# Substitutions in a minibinder against a Ferrovibrio MerR regulator

The target was a MerR family DNA-binding transcriptional regulator from Ferrovibrio.

Target sequence: MSDNKTYTITDLAHEFKVTPRAIRFYEDKGLLHPSRQGMMRVYAKRDRARLLLILRGKRLGFSLAEIREMIDLYDLGDGRMEQLTLTLKRSRDRLAALETQQQDIEDAITQLKQDVRILDDFLKLNRDRPASQSFKEFVQSRATPEYAAVAE

Starting binder: MSAKEMYEEALKLLPPSLIEPFLEAVEELREELAEEGKEVFGEPGPMAGVNFAQDVLPILYKKYGPDSEIYITFEAIAKELLA

Predicted starting complex, target first:
Amino acid sequence: MSDNKTYTITDLAHEFKVTPRAIRFYEDKGLLHPSRQGMMRVYAKRDRARLLLILRGKRLGFSLAEIREMIDLYDLGDGRMEQLTLTLKRSRDRLAALETQQQDIEDAITQLKQDVRILDDFLKLNRDRPASQSFKEFVQSRATPEYAAVAE
Amino acid sequence: MSAKEMYEEALKLLPPSLIEPFLEAVEELREELAEEGKEVFGEPGPMAGVNFAQDVLPILYKKYGPDSEIYITFEAIAKELLA
Repeated sequence: MSDNKTYTITDLAHEFKVTPRAIRFYEDKGLLHPSRQGMMRVYAKRDRARLLLILRGKRLGFSLAEIREMIDLYDLGDGRMEQLTLTLKRSRDRLAALETQQQDIEDAITQLKQDVRILDDFLKLNRDRPASQSFKEFVQSRATPEYAAVAE
Repeated sequence: MSAKEMYEEALKLLPPSLIEPFLEAVEELREELAEEGKEVFGEPGPMAGVNFAQDVLPILYKKYGPDSEIYITFEAIAKELLA
């Protein structure tokens, strides 16, 4: 209603943590259409929203062509069924890939937490003088099967 | 206006106390552009001066803030030269 806010390229570069050159690159590719005041670029709220969509799509691994198609659906509301079906398929494939990556990261974090706990416990027990048992022996006495195999 | 012309005009118009922070920002820009395989004054064409100013301003914003004398002064200089 009362919000006719505009943004400079500096405002957007700061907010989204991108270089002005990246923003100008998207303009050169026809993904952004800022207005001008003199030779200075002026970005409206619509341009900020388009930049957000571009950066989100890039983070998700979509090509610039795919990002353009997605932005066109958002801006125009053009719901050609063929384009929507293709976008849905592409989005589902990326989601599945990201869910697999998420699981791999969760597994890695779990293992690293376990490793940290074991190392911390050993160092606490042997703080001042030669250890009463070797680290290898300590791991064997406390380990899951994976650690027991390594200690062998 | 070229990037070099914008740079040289800024050096002429900046108060002496602001020259060092400006030069530090330009050196940081040089490092950023080197990582992209580009040179500070290497862009051709009539928009090169605009693009130079718009490359430097976010660096000044980040290093010194939007209320700093260097940011406000250089922004004003750039707007006047590009009017």

All structures and binding changes here were computed rather than measured, and reflect how a structure prediction model judged each variant's interface.

## Helix 3 and its surroundings

The first step, Q54M, made predicted affinity much lower. In the starting design, Gln54 on binder helix 3 had rested against target Ile9 and hydrogen-bonded to target Arg41. With methionine, the binder could not be placed reliably. Methionine has a similar reach but is a poor hydrogen-bond acceptor, which suggested that the arginine needed a polar partner.

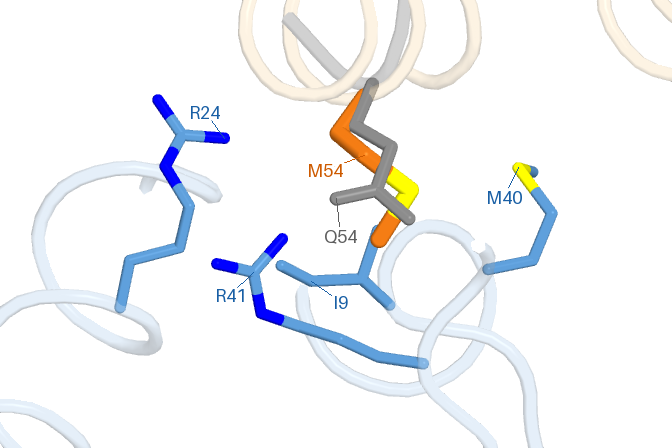
Q54M laid onto the earlier pose near target Ile9, Arg24, Met40 and Arg41, with the old side chain gray, the new one orange and target residues blue. In every panel, a dashed line is a polar contact in that particular model; only those that persist from model to model count as bonds in the text.

Next, R30K+M47E+Q54E+L82Q was predicted to bind more tightly than the start and became the incumbent, the best design so far. Binder Glu54 kept the contact with Ile9, lay against target Arg41, and formed salt bridges to it and to target Arg24. On helix 4, Gln82 touched target Met40 as leucine had, adding contact and a backbone hydrogen bond with target Met39. Binder loop residue 47 left Met39 and only grazed target Asp28, while position 30 made no lasting contact before or after.

Elsewhere, the backbone of binder Gly49 gained a hydrogen bond to Arg24, binder Val50 left Met39, and binder Asn51 lost its hydrogen bond to Arg41. A carboxylate between arginines was a plausible source of the gain, but no substitution was isolated.

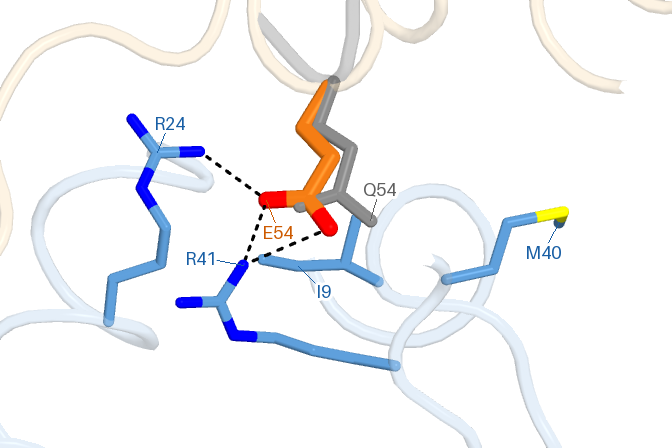
Q54E with target Ile9, Arg24, Met40 and Arg41.

## The loop between helices 2 and 3

With V40D the modelled interaction got stronger, and this variant became the incumbent. Binder Val40 had had no stable partner on the target. Aspartate lay against target Phe25, hydrogen-bonded to Tyr26 and formed a salt bridge with Lys58. Binder Phe41 also settled against Tyr26 and Lys58, and binder Glu36 gained a hydrogen bond to target Thr19, although the backbone bonds from Gly49 and Gln82 disappeared. The acid apparently anchored the loop through polar contacts that valine could not make.

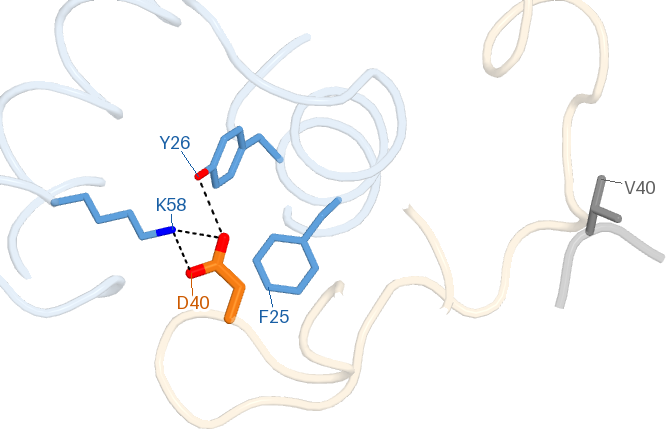
V40D with target Phe25, Tyr26 and Lys58, the old binder laid onto the new pose.

D40F+E43S+P44D+G45A, all in the same loop, was expected to hurt badly. In the incumbent, Asp40 had paired with target Lys58, and Glu43 had touched target Phe25 and formed a salt bridge with Lys29. Binder Pro44 and Gly45 had only brushed Phe25. The variant gave no trustworthy pose. Lost charge pairing may have been responsible, or a change in loop shape on replacing proline and glycine.

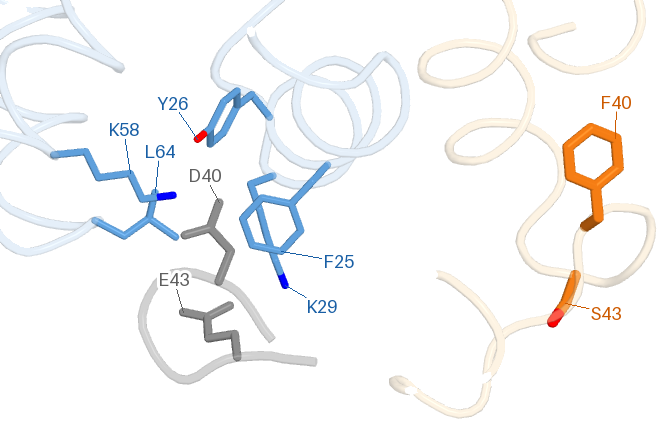
D40F+E43S laid onto the earlier pose, with target Phe25, Tyr26, Lys29, Lys58 and Leu64.

## Position 54 and target Arg24 and Arg41

Predicted affinity was far lower with E54V. The incumbent's Glu54 had bridged target Arg24 and Arg41 while leaning on Ile9, and with valine no dependable complex emerged. A short, branched hydrocarbon might suit the isoleucine, but it offers the arginines neither charge nor hydrogen bonds.

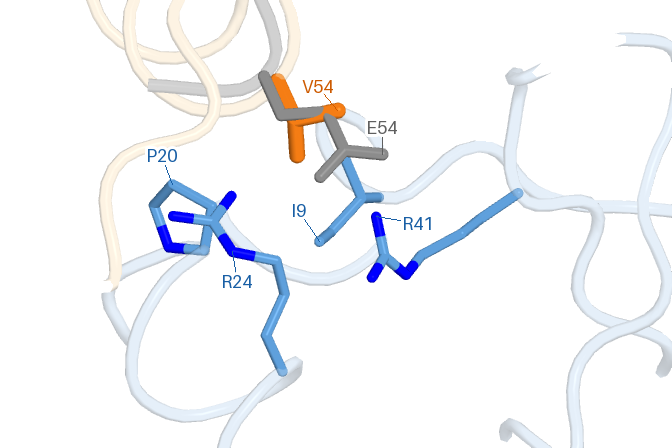
E54V laid onto the earlier pose, with target Ile9, Pro20, Arg24 and Arg41.

The E54K variant was predicted to bind much more weakly, so Glu54 stayed. The binder's placement was again uncertain, but in the old pose lysine would have put a positive charge between the target arginines. Together with the methionine and valine results, this implied that the site favored a side-chain oxygen able to accept hydrogen bonds, as in glutamine or glutamate.

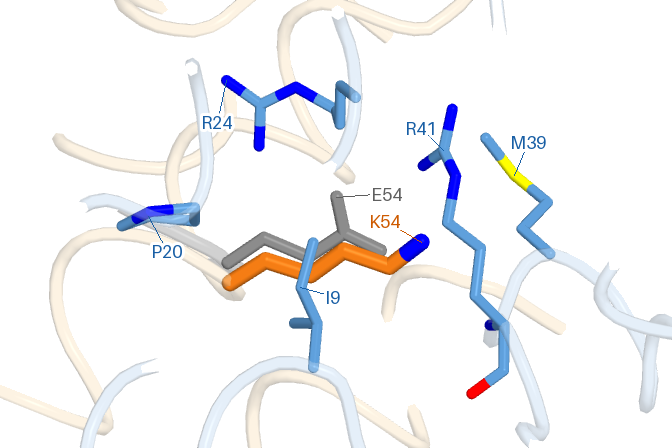
E54K laid onto the earlier pose, with target Ile9, Pro20, Arg24, Met39 and Arg41.

## Around target Arg21 and the binder loop

L33D, on helix 2, left the modelled interaction far weaker. Binder Leu33 had lain against target Arg21, and the aspartate variant had no well-defined binding mode. An acid near an arginine might look attractive, but leucine probably supplied a nonpolar surface for that long side chain. Aspartate is also a poor helix former and would have crowded more negative charge beside binder Glu32 and Glu36.

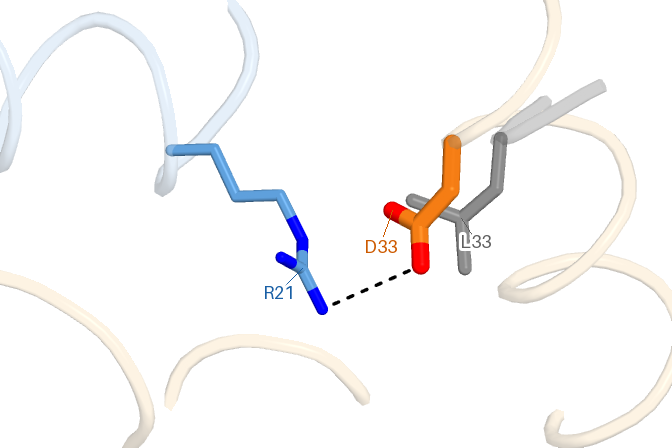
L33D with target Arg21.

The loop substitution E43L lowered predicted affinity. Glu43 had contacted target Phe25 and paired with Lys29, whereas leucine found no lasting partner. Binder Asp40 also lost its hold on Phe25, Tyr26 and Lys58. New hydrogen bonds, from the backbones of binder Ala48 and Gly49 to target Arg41 and from Asn51 to the backbone of target Met39, did not compensate. Glu43 seemed to help seat the loop in the incumbent's pose.

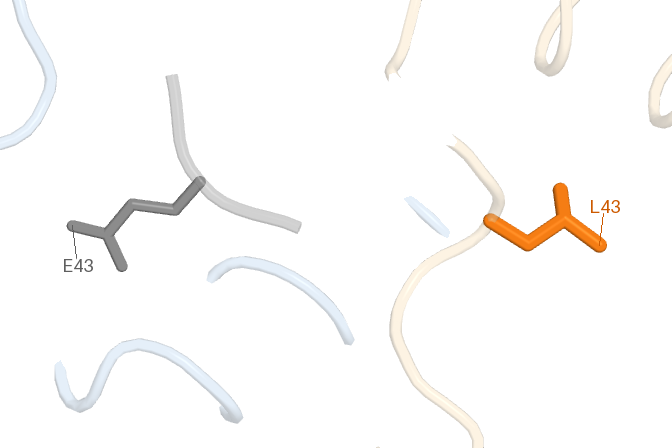
E43L, the old binder laid onto the new pose, with no target residue close enough to draw.

Back on helix 2, E36K was expected to hurt severely. Binder Glu36 had hydrogen-bonded to target Thr19 and lain along Arg21 in a salt bridge. The lysine variant could not be positioned with confidence, plausibly because attraction to Arg21 had turned into repulsion.

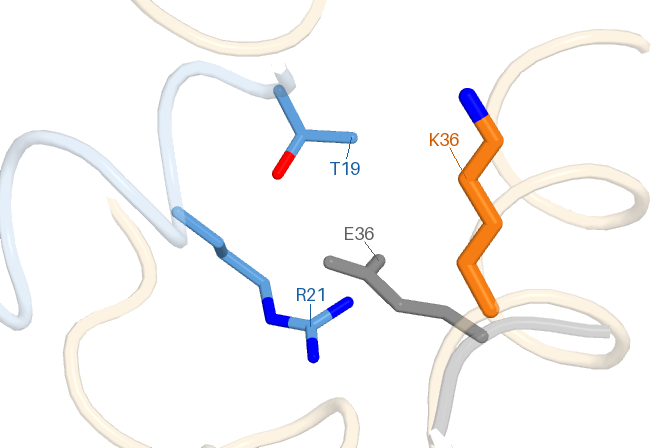
E36K with target Thr19 and Arg21.

E36R gave a much lower predicted affinity as well, with no reliable pose. Arginine offers more hydrogen-bond donors than lysine, but it could no more replace the glutamate's salt bridge to target Arg21. The shared positive charge was the likeliest explanation.

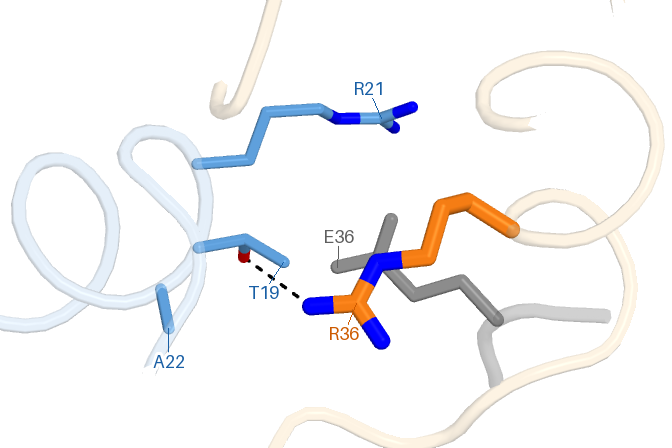
E36R with target Thr19, Arg21 and Ala22.

After F41G, predicted affinity was essentially unchanged, and the incumbent was kept. Binder Phe41 had nestled among target Tyr26, Lys58, Ser63, Leu64 and Ile67, and glycine held none of these contacts. Asp40 also left Phe25 and Tyr26, and Glu36 lost its bond to Thr19. Meanwhile, binder Ala48 and the Gly49 backbone engaged target Arg24, and binder Leu57 met target Thr10. These gains may have offset the losses, or the aromatic contact may have mattered less than its extent suggested.

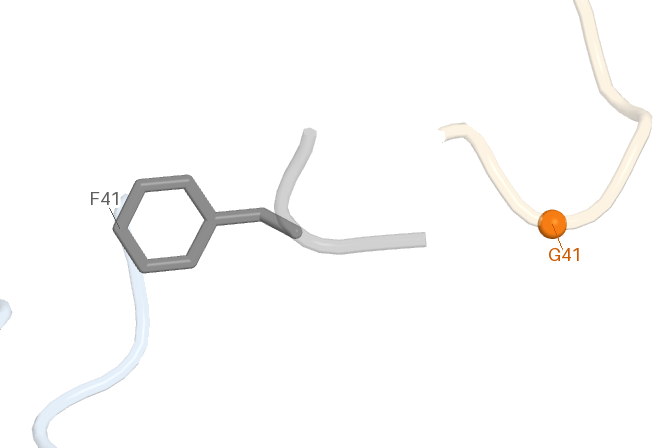
F41G, the old binder laid onto the new pose, with no target residue near enough to show.

With D55W on helix 3, the binder was predicted to bind far more weakly. Asp55 had sat against target Arg21 and formed salt bridges with it and Arg24. Tryptophan yielded no credible complex. It removed the charge and added a bulky ring, either of which could have disrupted this site.

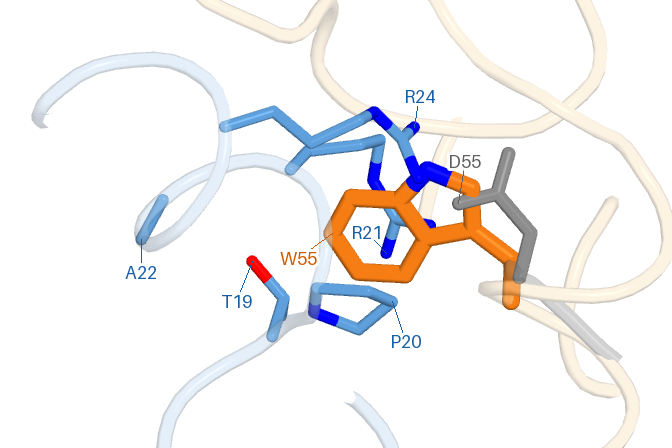
D55W laid onto the earlier pose, with target Thr19, Pro20, Arg21, Ala22 and Arg24.

The next step, E32V+L33K+E36D+D40G, weakened the modelled interaction greatly and left the pose unresolved. Binder Glu32, Leu33 and Glu36 had all engaged target Arg21. The substitutions removed one acid, shortened another and put a positive charge between them, while also stripping the loop of Asp40's side chain. Disruption around Arg21 was a reasonable explanation, though the effects could not be separated.

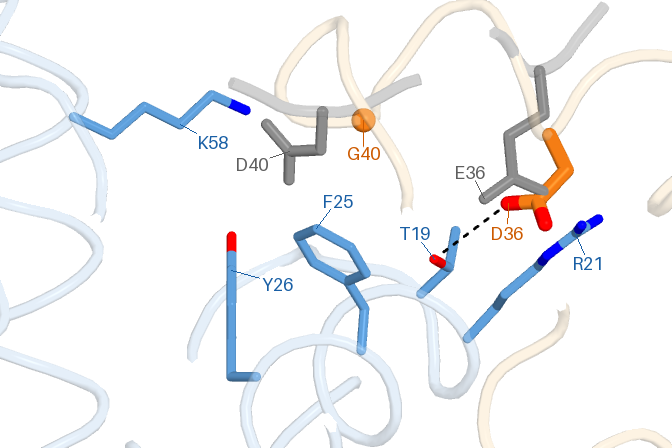
E36D+D40G with target Thr19, Arg21, Phe25, Tyr26 and Lys58.

## Around target Met39 and Met40

Q82L, which restored the starting residue on helix 4, raised predicted affinity and gave a new incumbent. Gln82 had been touching only target Met39. Leucine lay against both Met39 and Met40, and its backbone hydrogen-bonded to that of Met39. A nonpolar side chain plausibly suited these methionines, but the whole pose also shifted, so the gain need not have been local.

Binder Glu47 now formed salt bridges with target Arg36 and Arg41. Against that, Asp40 left the target, Glu36 lost its bond to Thr19, and binder Lys38 came close to the like-charged target Arg21.

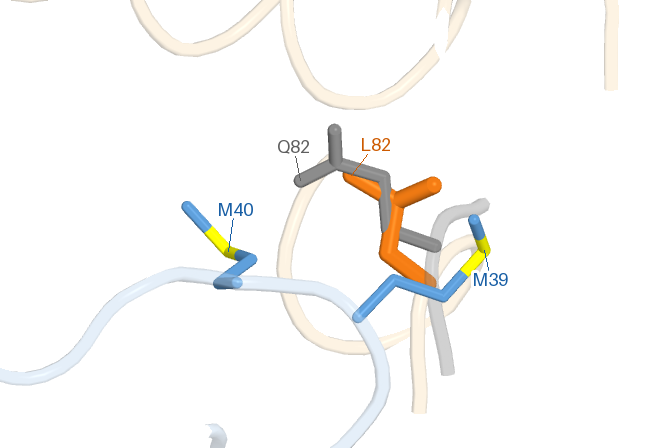
Q82L with target Met39 and Met40.

At the binder's C-terminus, A83L was expected to hurt and was not kept. Alanine had only skimmed target Gly38, whereas leucine reached Gln37 and Met40. However, binder Glu54 lost its close packing against target Arg41 and its hydrogen bond to that residue's backbone. Extra bulk at the edge may have disturbed a more valuable central contact.

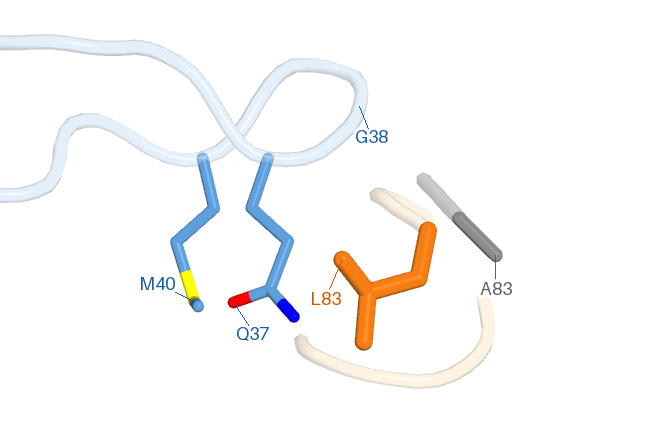
A83L with target Gln37, Gly38 and Met40.

L13A+E36D+V50A+V56I was predicted to bind more weakly than the incumbent. Binder Asp36 scarcely reached target Arg21, where glutamate had made a salt bridge, and Ala50 kept valine's contact with target Met39 but lost Met40. Binder positions 13 and 56 had no consistent target contact in either design. Glu47 gained contact with Met39 and Lys38 was no longer near Arg21, without making up the difference. The shorter side chains at 36 and 50 were the likely causes, although neither substitution was tested alone.

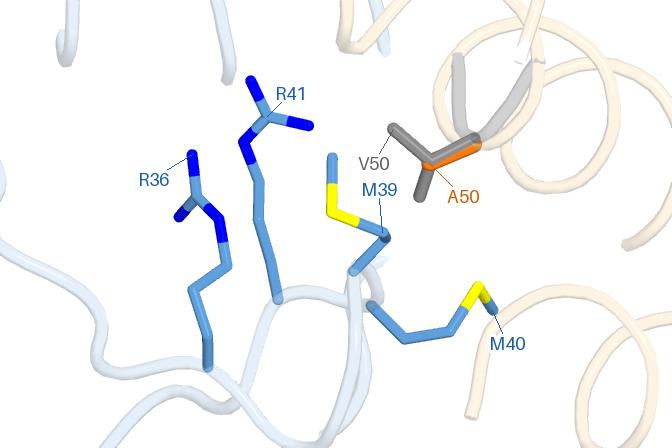
V50A with target Arg36, Met39, Met40 and Arg41.

## What the target wants from a binder

The best design was the incumbent from the Q82L step. It carried R30K+V40D+M47E+Q54E relative to the start, with a far higher predicted affinity and a confidently modelled interface.

Final binder: MSAKEMYEEALKLLPPSLIEPFLEAVEELKEELAEEGKEDFGEPGPEAGVNFAEDVLPILYKKYGPDSEIYITFEAIAKELLA

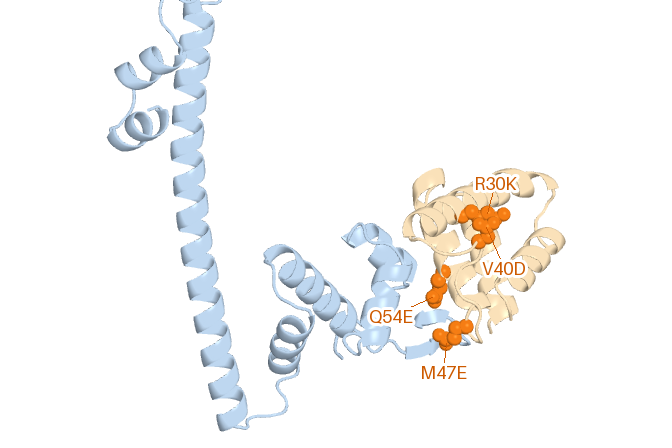
The whole final complex, with the target pale blue, the binder pale orange and side chains that differ from the start as orange spheres.

The predictions favored acidic side chains facing the target's arginines. Binder Glu54 paired with Arg24 and Arg41, Asp55 with Arg21 and Arg24, Glu32 and Glu36 with Arg21, and Glu47 with Arg36 and Arg41. Glutamate's length appeared useful at position 36. Asp40 and Glu43 were favored in an earlier pose but were not part of the final interface.

Around these charges, the predictions favored nonpolar contacts: binder Leu33 against target Arg21, and Val50 and Leu82 against target Met39 and Met40. Binder Pro58, Tyr61 and Tyr71 covered the surface around target Thr10, though they were never varied.

The predictions argued against positive charge at binder positions 36 and 54, hydrophobic replacements at 43, 54 and 55, aspartate at 33, and leucine's extra bulk at 83. Preserving the partners of the target's arginines appeared to matter more than adding contact at the rim.